# Refining a minibinder against the antitoxin SocA-like Panacea domain-containing protein

Target sequence: MPDAKTVAQYIIAFFQKAGDPVSNLKLQKLLYYVQGWHLGLYGKPAFEGSFQAWVHGPVNPDVYHQYKAFRWNPINEEVATPTSISSELTRHIDEVLDVYGVDSGWELERRTHLEAPWIDARRGLPPDAESTEVISNESMAQFFKQQAAA

Starting binder, 94 residues: MADMSELKRLFRQALRAYREYVRTGDEEAIREVLRLLDRIADLLGFDEKQRAYFVRSGMEALQYFAGQGIDIDSEEILEDLDEALERIIEAARR

In silico complex, binder last:
């Protein structure tokens, strides 16, 4: 099971090869949906790491801080496609990117704000209040399992 | 056409609208953000490709600034926001 940074590198390389480099905040949402759907479909995480319920939706802090120097700009550094990710996991990532990768970061943020894992981890805080509360894998698994059954 | 002072004022107004969207979830606030970005693109005379780039990049900047601290009226944040607008306009023109 890879760490979150390895999966992030795969996603960055994917968008770089498509000529449409991804921003840090969009990267966070794509990581979240990769993990969420893997938990919902297969009952286990796709990668190591956790998400926090930030104002902008789910964020993996380790990955966020690695790319924070780019601010709002696309992550346009040269990144090699990782070879340490199994073919099964790369198929899963590619499917998630096919569904969600067409949306902008703000559209993905809107989507996560309407979904139980983020909402519940906010624990009734105002939407604009800063929070580092963890979005549990259990909460994500429950939500995405329901989405898969629908 | 429009001078940079007017464009910066509109972009700051768009940030305030995005902040309102973050605070309330009100869909009208996000539509206001998009309308303000389109207005800036119109004032700059952008074609469809330039406008698409400008609106996308502008939304990413506004999202970033709306979530990186609640005090969007601080002089440092507003100077960074002004710089972001200038850089996005330059990039859209390429």

Every structure and binding outcome described here is computed, not measured.

The starting binder's helices meet two tryptophans on the target. Binder Ile30, Leu34, Met59 and Gln63 gather around target Trp106, while binder Ala61, Tyr64, Phe65 and Ala84 surround target Trp72, which sits in a loop. Salt bridges join binder Glu27, Arg56 and Asp80 to target Arg110, Asp20 and Arg71, respectively. Each design is built on, and compared with, the best so far, called the working design.

## Ile30Leu, Gln63Tyr and Ala84Asp

For this binder, Ile30Leu, Gln63Tyr and Ala84Asp are predicted to hinder binding severely. Originally, Gln63 in helix 3 lies among target Leu25, His56, Trp106 and Glu109, hydrogen-bonding with His56 and Glu109. The variant cannot be placed reliably on the target, so its contacts are unknown. Tyrosine may be too bulky here, or aspartate may put an unwelcome charge beside target Trp72. The starting binder remains the working design.

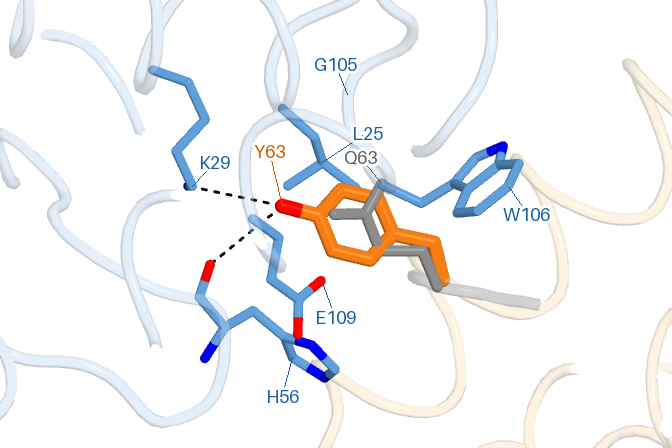
Gln63Tyr, with the old side chain gray, the new one orange, and target residues including Leu25, His56, Trp106 and Glu109 blue. These views use one predicted model apiece and draw its polar contacts as dashes; the text goes by what most predictions agree on, which may be fewer bonds.

## Arg56Lys and Ala61Phe

The Arg56Lys and Ala61Phe variant underperforms the working design in predicted binding. Both helix 3 positions keep their partners: lysine still pairs with target Asp20, and phenylalanine touches target Trp72 as alanine did. The contacts do not explain the loss, although a large ring may fit awkwardly where a methyl group sat. Neither change is kept.

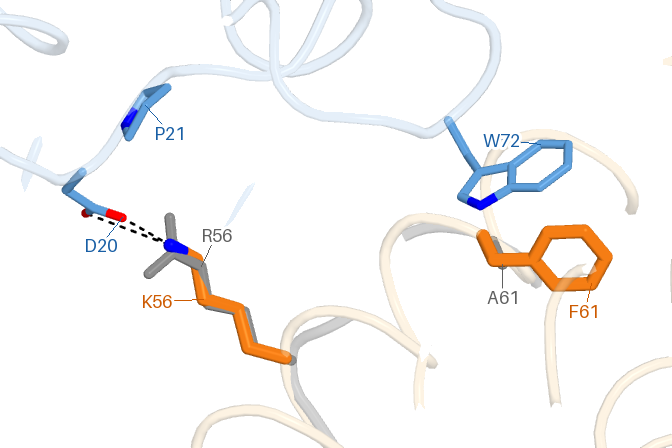
Arg56Lys and Ala61Phe with target Asp20, Pro21 and Trp72.

## Ala61Val and Gln63Met

The model says Ala61Val and Gln63Met strengthen the interface. Valine stays against target Trp72, offering more nonpolar surface than alanine and less bulk than phenylalanine. Methionine gives up glutamine's hydrogen bonds and rests against target Leu25, Gly105, Trp106 and Glu109. A flexible, hydrophobic chain plausibly suits the leucine and tryptophan there, but either change could supply the gain. Both enter the working design.

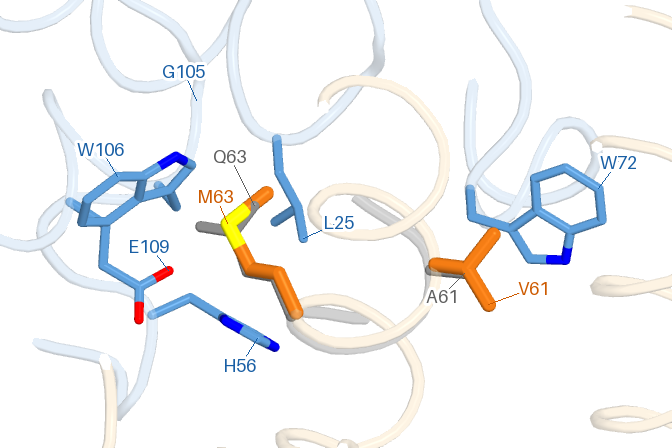
Gln63Met and Ala61Val with target Leu25, Trp72, Trp106 and Glu109.

## Tyr21Phe and Leu34His

With Tyr21Phe and Leu34His, the binder is expected to grip the target less well. Position 21 in helix 1 loses its hydroxyl but still leans on target Arg110. In helix 2, histidine takes over leucine's contact with target Trp106, perhaps making that patch too polar. Binder Glu60 gains a hydrogen bond to the backbone of target Gly105, yet the pair is dropped.

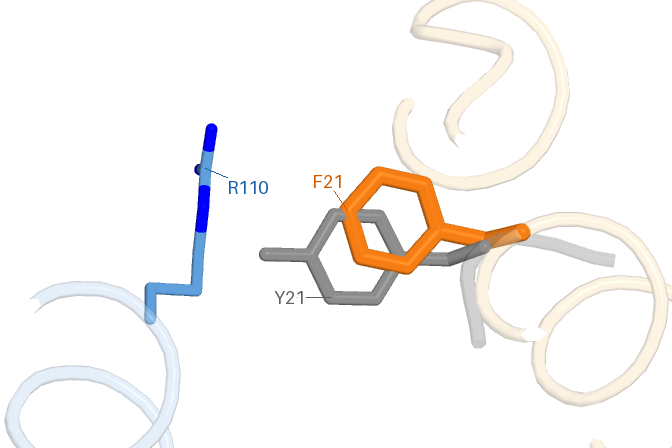
Tyr21Phe beside target Arg110.

## Val55Ile, Gly67Gln and Asp73Asn

After Val55Ile, Gly67Gln and Asp73Asn, affinity is predicted to decrease. Binder positions 55 and 73 make no lasting target contact before or after. Loop residue Gly67 only grazes target His56, whereas glutamine lies against it, makes a backbone hydrogen bond with it, and hydrogen-bonds to target Tyr64. Binder Ala66 also gains a backbone hydrogen bond with His56. These added contacts leave the decline unexplained, and the working design stands.

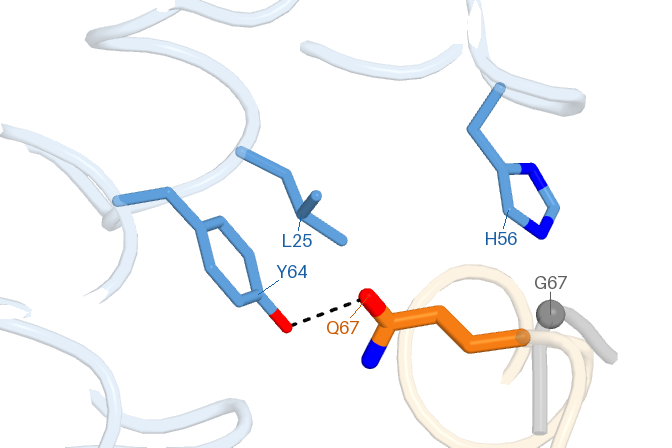
Gly67Gln with target Leu25, His56 and Tyr64.

## Gly25Gln and Phe65Tyr

Gly25Gln and Phe65Tyr are predicted to help binding. Loop residue Gly25 has no stable target partner, but glutamine reaches out to hydrogen-bond with target His113 and touch Pro127. In helix 3, Phe65 only brushes target Trp72; tyrosine settles against it and hydrogen-bonds to target Arg71. Each change seems to put a polar group within reach of a partner, though their shares cannot be separated. Both are carried forward.

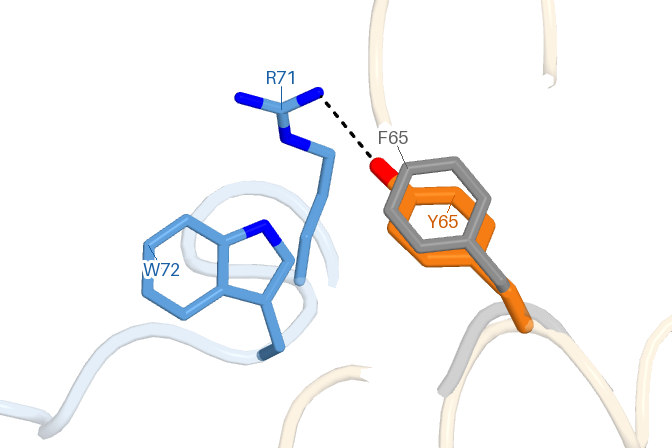
Phe65Tyr with target Arg71 and Trp72.

## Arg23His and Glu60Ser

In modelled binding, the Arg23His and Glu60Ser variant falls short of the working design. Histidine preserves helix 1's contact with target Asp128 and adds a hydrogen bond. In helix 3, Glu60's hydrogen bonds to target Ser23 and the Gly105 backbone give way to serine's bond with the Trp72 backbone. Serine may be too short to reach glutamate's partners. Despite new hydrogen bonds from binder Tyr18 to target Glu109 and binder Met63 to target His56, neither change is retained.

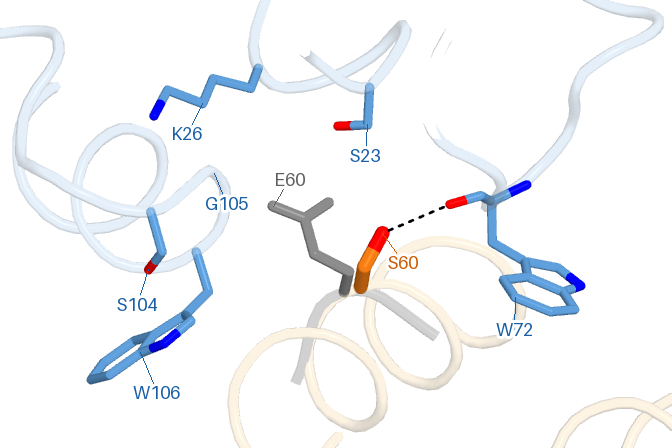
Glu60Ser with target Ser23, Trp72 and Gly105.

## Tyr64Leu and Tyr65Leu

According to the model, Tyr64Leu and Tyr65Leu weaken the interface. Leu64 keeps the tyrosine's contacts with target Arg71 and Trp72 and adds Leu25. Leu65 still meets Trp72 but loses the hydrogen bond to Arg71, and binder Ile88 loses touch with Trp72. Flat aromatic rings probably suit these arginine and tryptophan side chains better than leucines do. The tyrosines stay.

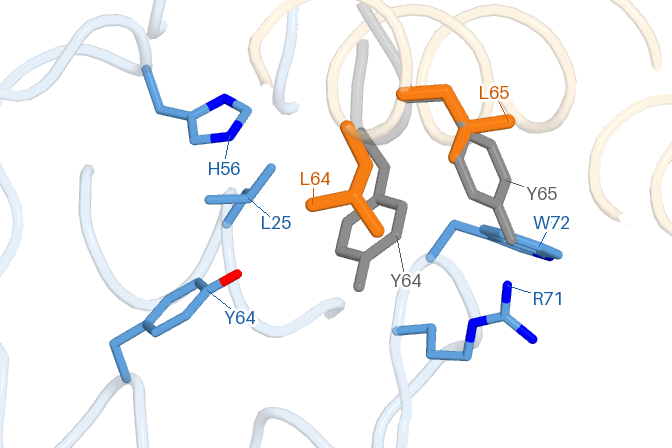
Binder changes Tyr64Leu and Tyr65Leu with target Leu25, Arg71 and Trp72.

## Arg56Lys and Tyr64Glu

With Arg56Lys and Tyr64Glu, the binder's predicted grip is far worse. The salt bridge to target Asp20 survives, and Glu64 still touches target Arg71 and Trp72, but it forms no salt bridge with that arginine. Replacing a ring with an unpaired charge is a likely cost. Arg56Lys also appears in an earlier losing design and may contribute. Both are discarded.

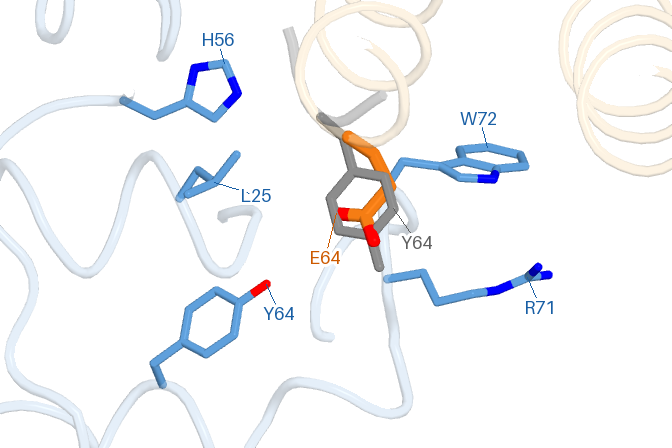
Binder change Tyr64Glu with target Leu25, Arg71 and Trp72.

## Asp80Glu and Ile88Val

Given Asp80Glu and Ile88Val, affinity is expected to stay about level. In helix 4, the longer acid maintains the salt bridge to target Arg71, and the smaller branched side chain maintains contact with target Trp72. These positions appear to tolerate small shifts in size when the chemistry is preserved. The working design is unchanged.

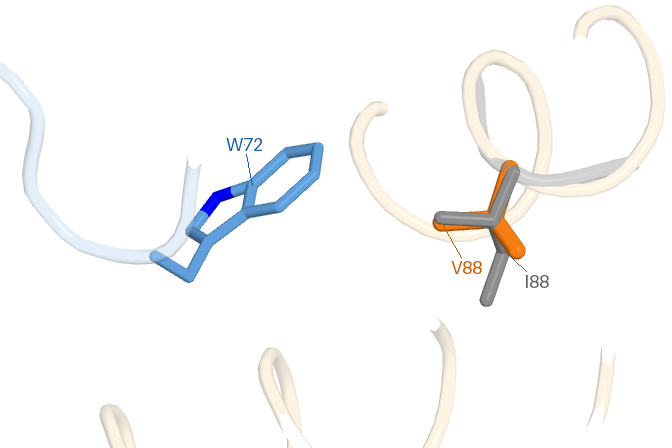
Ile88Val beside target Trp72.

## Ala66Ser, Gly67Gln and Ala91Arg

For this binder, Ala66Ser, Gly67Gln and Ala91Arg are computed to be roughly binding-neutral. Neither alanine engages the target consistently, whereas Ser66 makes a backbone hydrogen bond with target His56, and Arg91 in helix 4 touches target Trp72 and hydrogen-bonds to Asn73. Gln67 again reaches target His56 and Tyr64. New polar contacts may only repay the cost of shedding water. None of these changes is adopted.

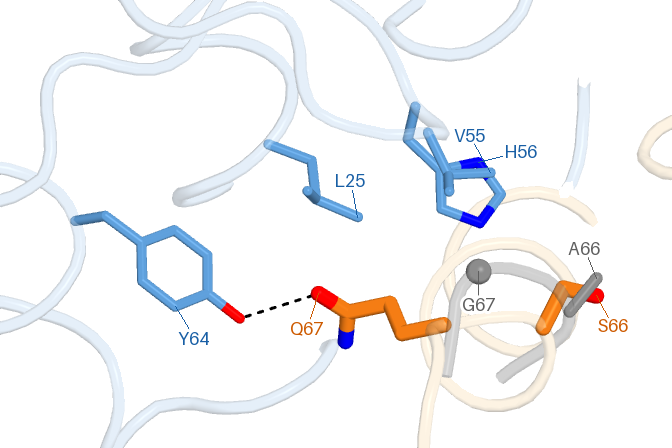
Gly67Gln and Ala66Ser with target Val55, His56 and Tyr64.

## Met59Val and Gln68Arg

The Met59Val and Gln68Arg variant trails the working design by a wide margin in predicted binding. Valine still contacts target Trp106, while loop position 68 trades a glancing touch on target His56 for one on Glu130. The contacts alone do not account for so large a drop. Valine, shorter and less suited to a helix than methionine, may cover the tryptophan poorly. Both changes are set aside.

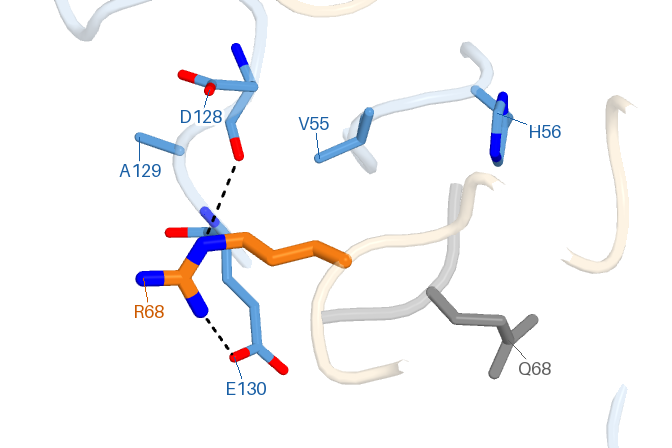
Gln68Arg with target Val55, His56 and Glu130.

## Tyr64Leu and Tyr65Ile

The model says Tyr64Leu and Tyr65Ile greatly weaken the interface. Both residues touch target Trp72, and Leu64 reaches target Leu25, but neither holds Arg71. Binder Leu34 and Ile88 also part from target Trp106 and Trp72, respectively. This design differs from the double-leucine one only at position 65, suggesting that isoleucine's branch near the backbone fits helix 3 even less well. The working design keeps its tyrosines.

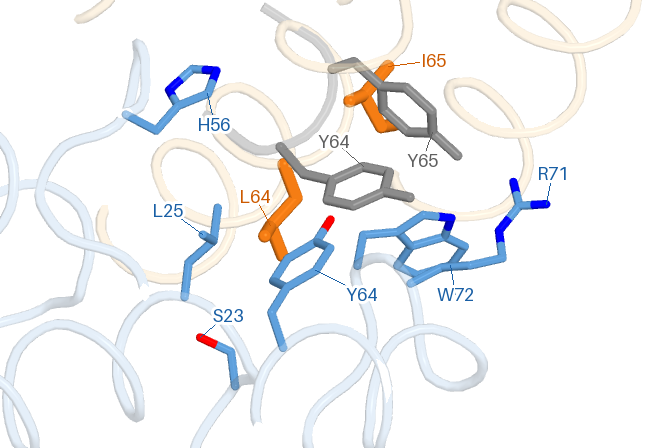
Binder changes Tyr64Leu and Tyr65Ile with target Leu25, Arg71 and Trp72.

## Glu28Ala, Gln68Pro and Ala91Arg

With Glu28Ala, Gln68Pro and Ala91Arg, the binder is predicted to grip the target better. Position 28 in helix 2 has no persistent target contact in either form. Where Gln68 skims target His56, proline nestles against target Val55 and Glu130, and its ring may stiffen the loop. Arg91 hydrogen-bonds to target Asn73, and binder Met63 gains a backbone hydrogen bond with His56. Ala91Arg also appears in a neutral design, which makes proline a tempting explanation, but no design isolates it. All three join the working design.

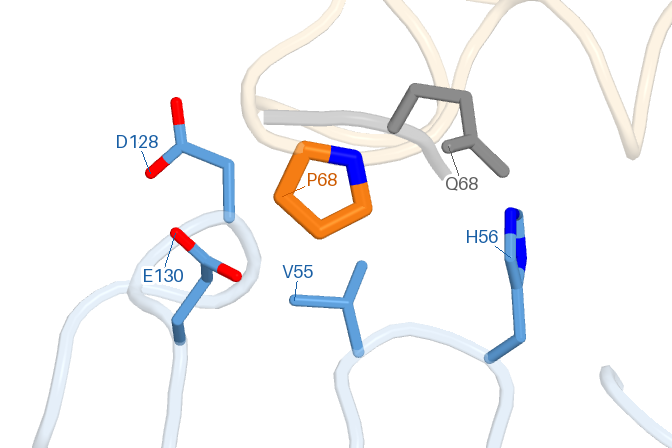
Gln68Pro with target Val55, His56 and Glu130.

## Arg23Tyr and Met59Leu

Following Arg23Tyr and Met59Leu, affinity is expected to fall sharply. Tyr23 retains contact with target Asp128 but lacks arginine's complementary charge. Leu59 stays against target Trp106, while binder Leu34 leaves that ring and binder Tyr18 meets it. As with valine, a branched replacement for methionine may fit poorly here, although the change at 23 could also be responsible. Neither is kept.

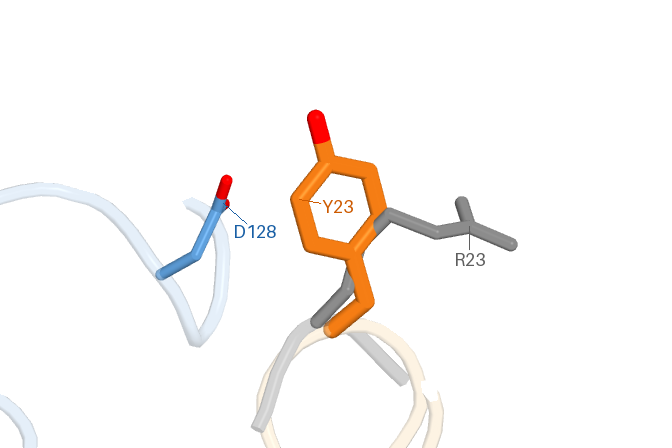
Arg23Tyr beside target Asp128.

## The resulting binder

The best design carries Gly25Gln, Glu28Ala, Ala61Val, Gln63Met, Phe65Tyr, Gln68Pro and Ala91Arg. Its predicted binding is far better than the starting binder's, and its interface is modelled with confidence.

Final sequence: MADMSELKRLFRQALRAYREYVRTQDEAAIREVLRLLDRIADLLGFDEKQRAYFVRSGMEVLMYYAGPGIDIDSEEILEDLDEALERIIERARR

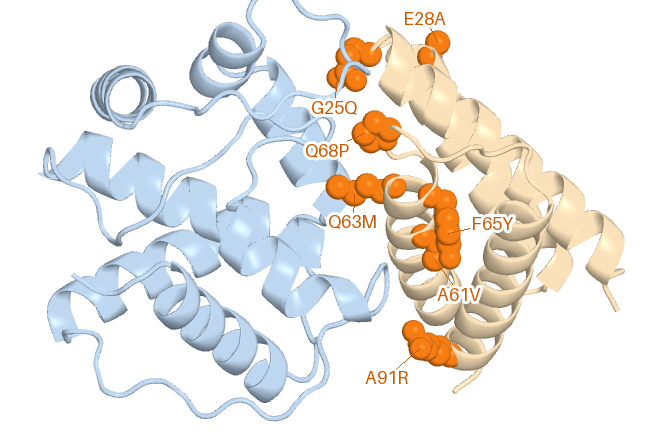
The whole final complex, with the target pale blue, the binder pale orange, and side chains that differ from the start as orange spheres.

## What this target wants from a binder

The predictions favor close, largely nonpolar cover for both target tryptophans, though preferences at single positions are inferred from grouped changes. Around target Trp106, that means flexible methionines at binder positions 59 and 63, supported by Ile30 and Leu34. Around target Trp72, it means a compact valine at 61, tyrosines at 64 and 65 that also engage target Arg71, and isoleucine or valine at 88.

Around these patches, the favored binder pairs Gln25 with target His113, Glu27 with Arg110, Arg56 with Asp20, Glu60 with Ser23 and Gly105, and Arg91 with Asn73. Its Arg23 lies beside target Asp128, and its Pro68 against target Val55 and Glu130.

The predictions disfavor designs with branched residues at 59, aliphatic replacements for the paired tyrosines, large rings at 61 or 63, histidine at 34, serine at 60, or acids at 64 or 84. Extra hydrogen bonds alone, such as those from glutamine at 67, do not reliably improve predicted binding.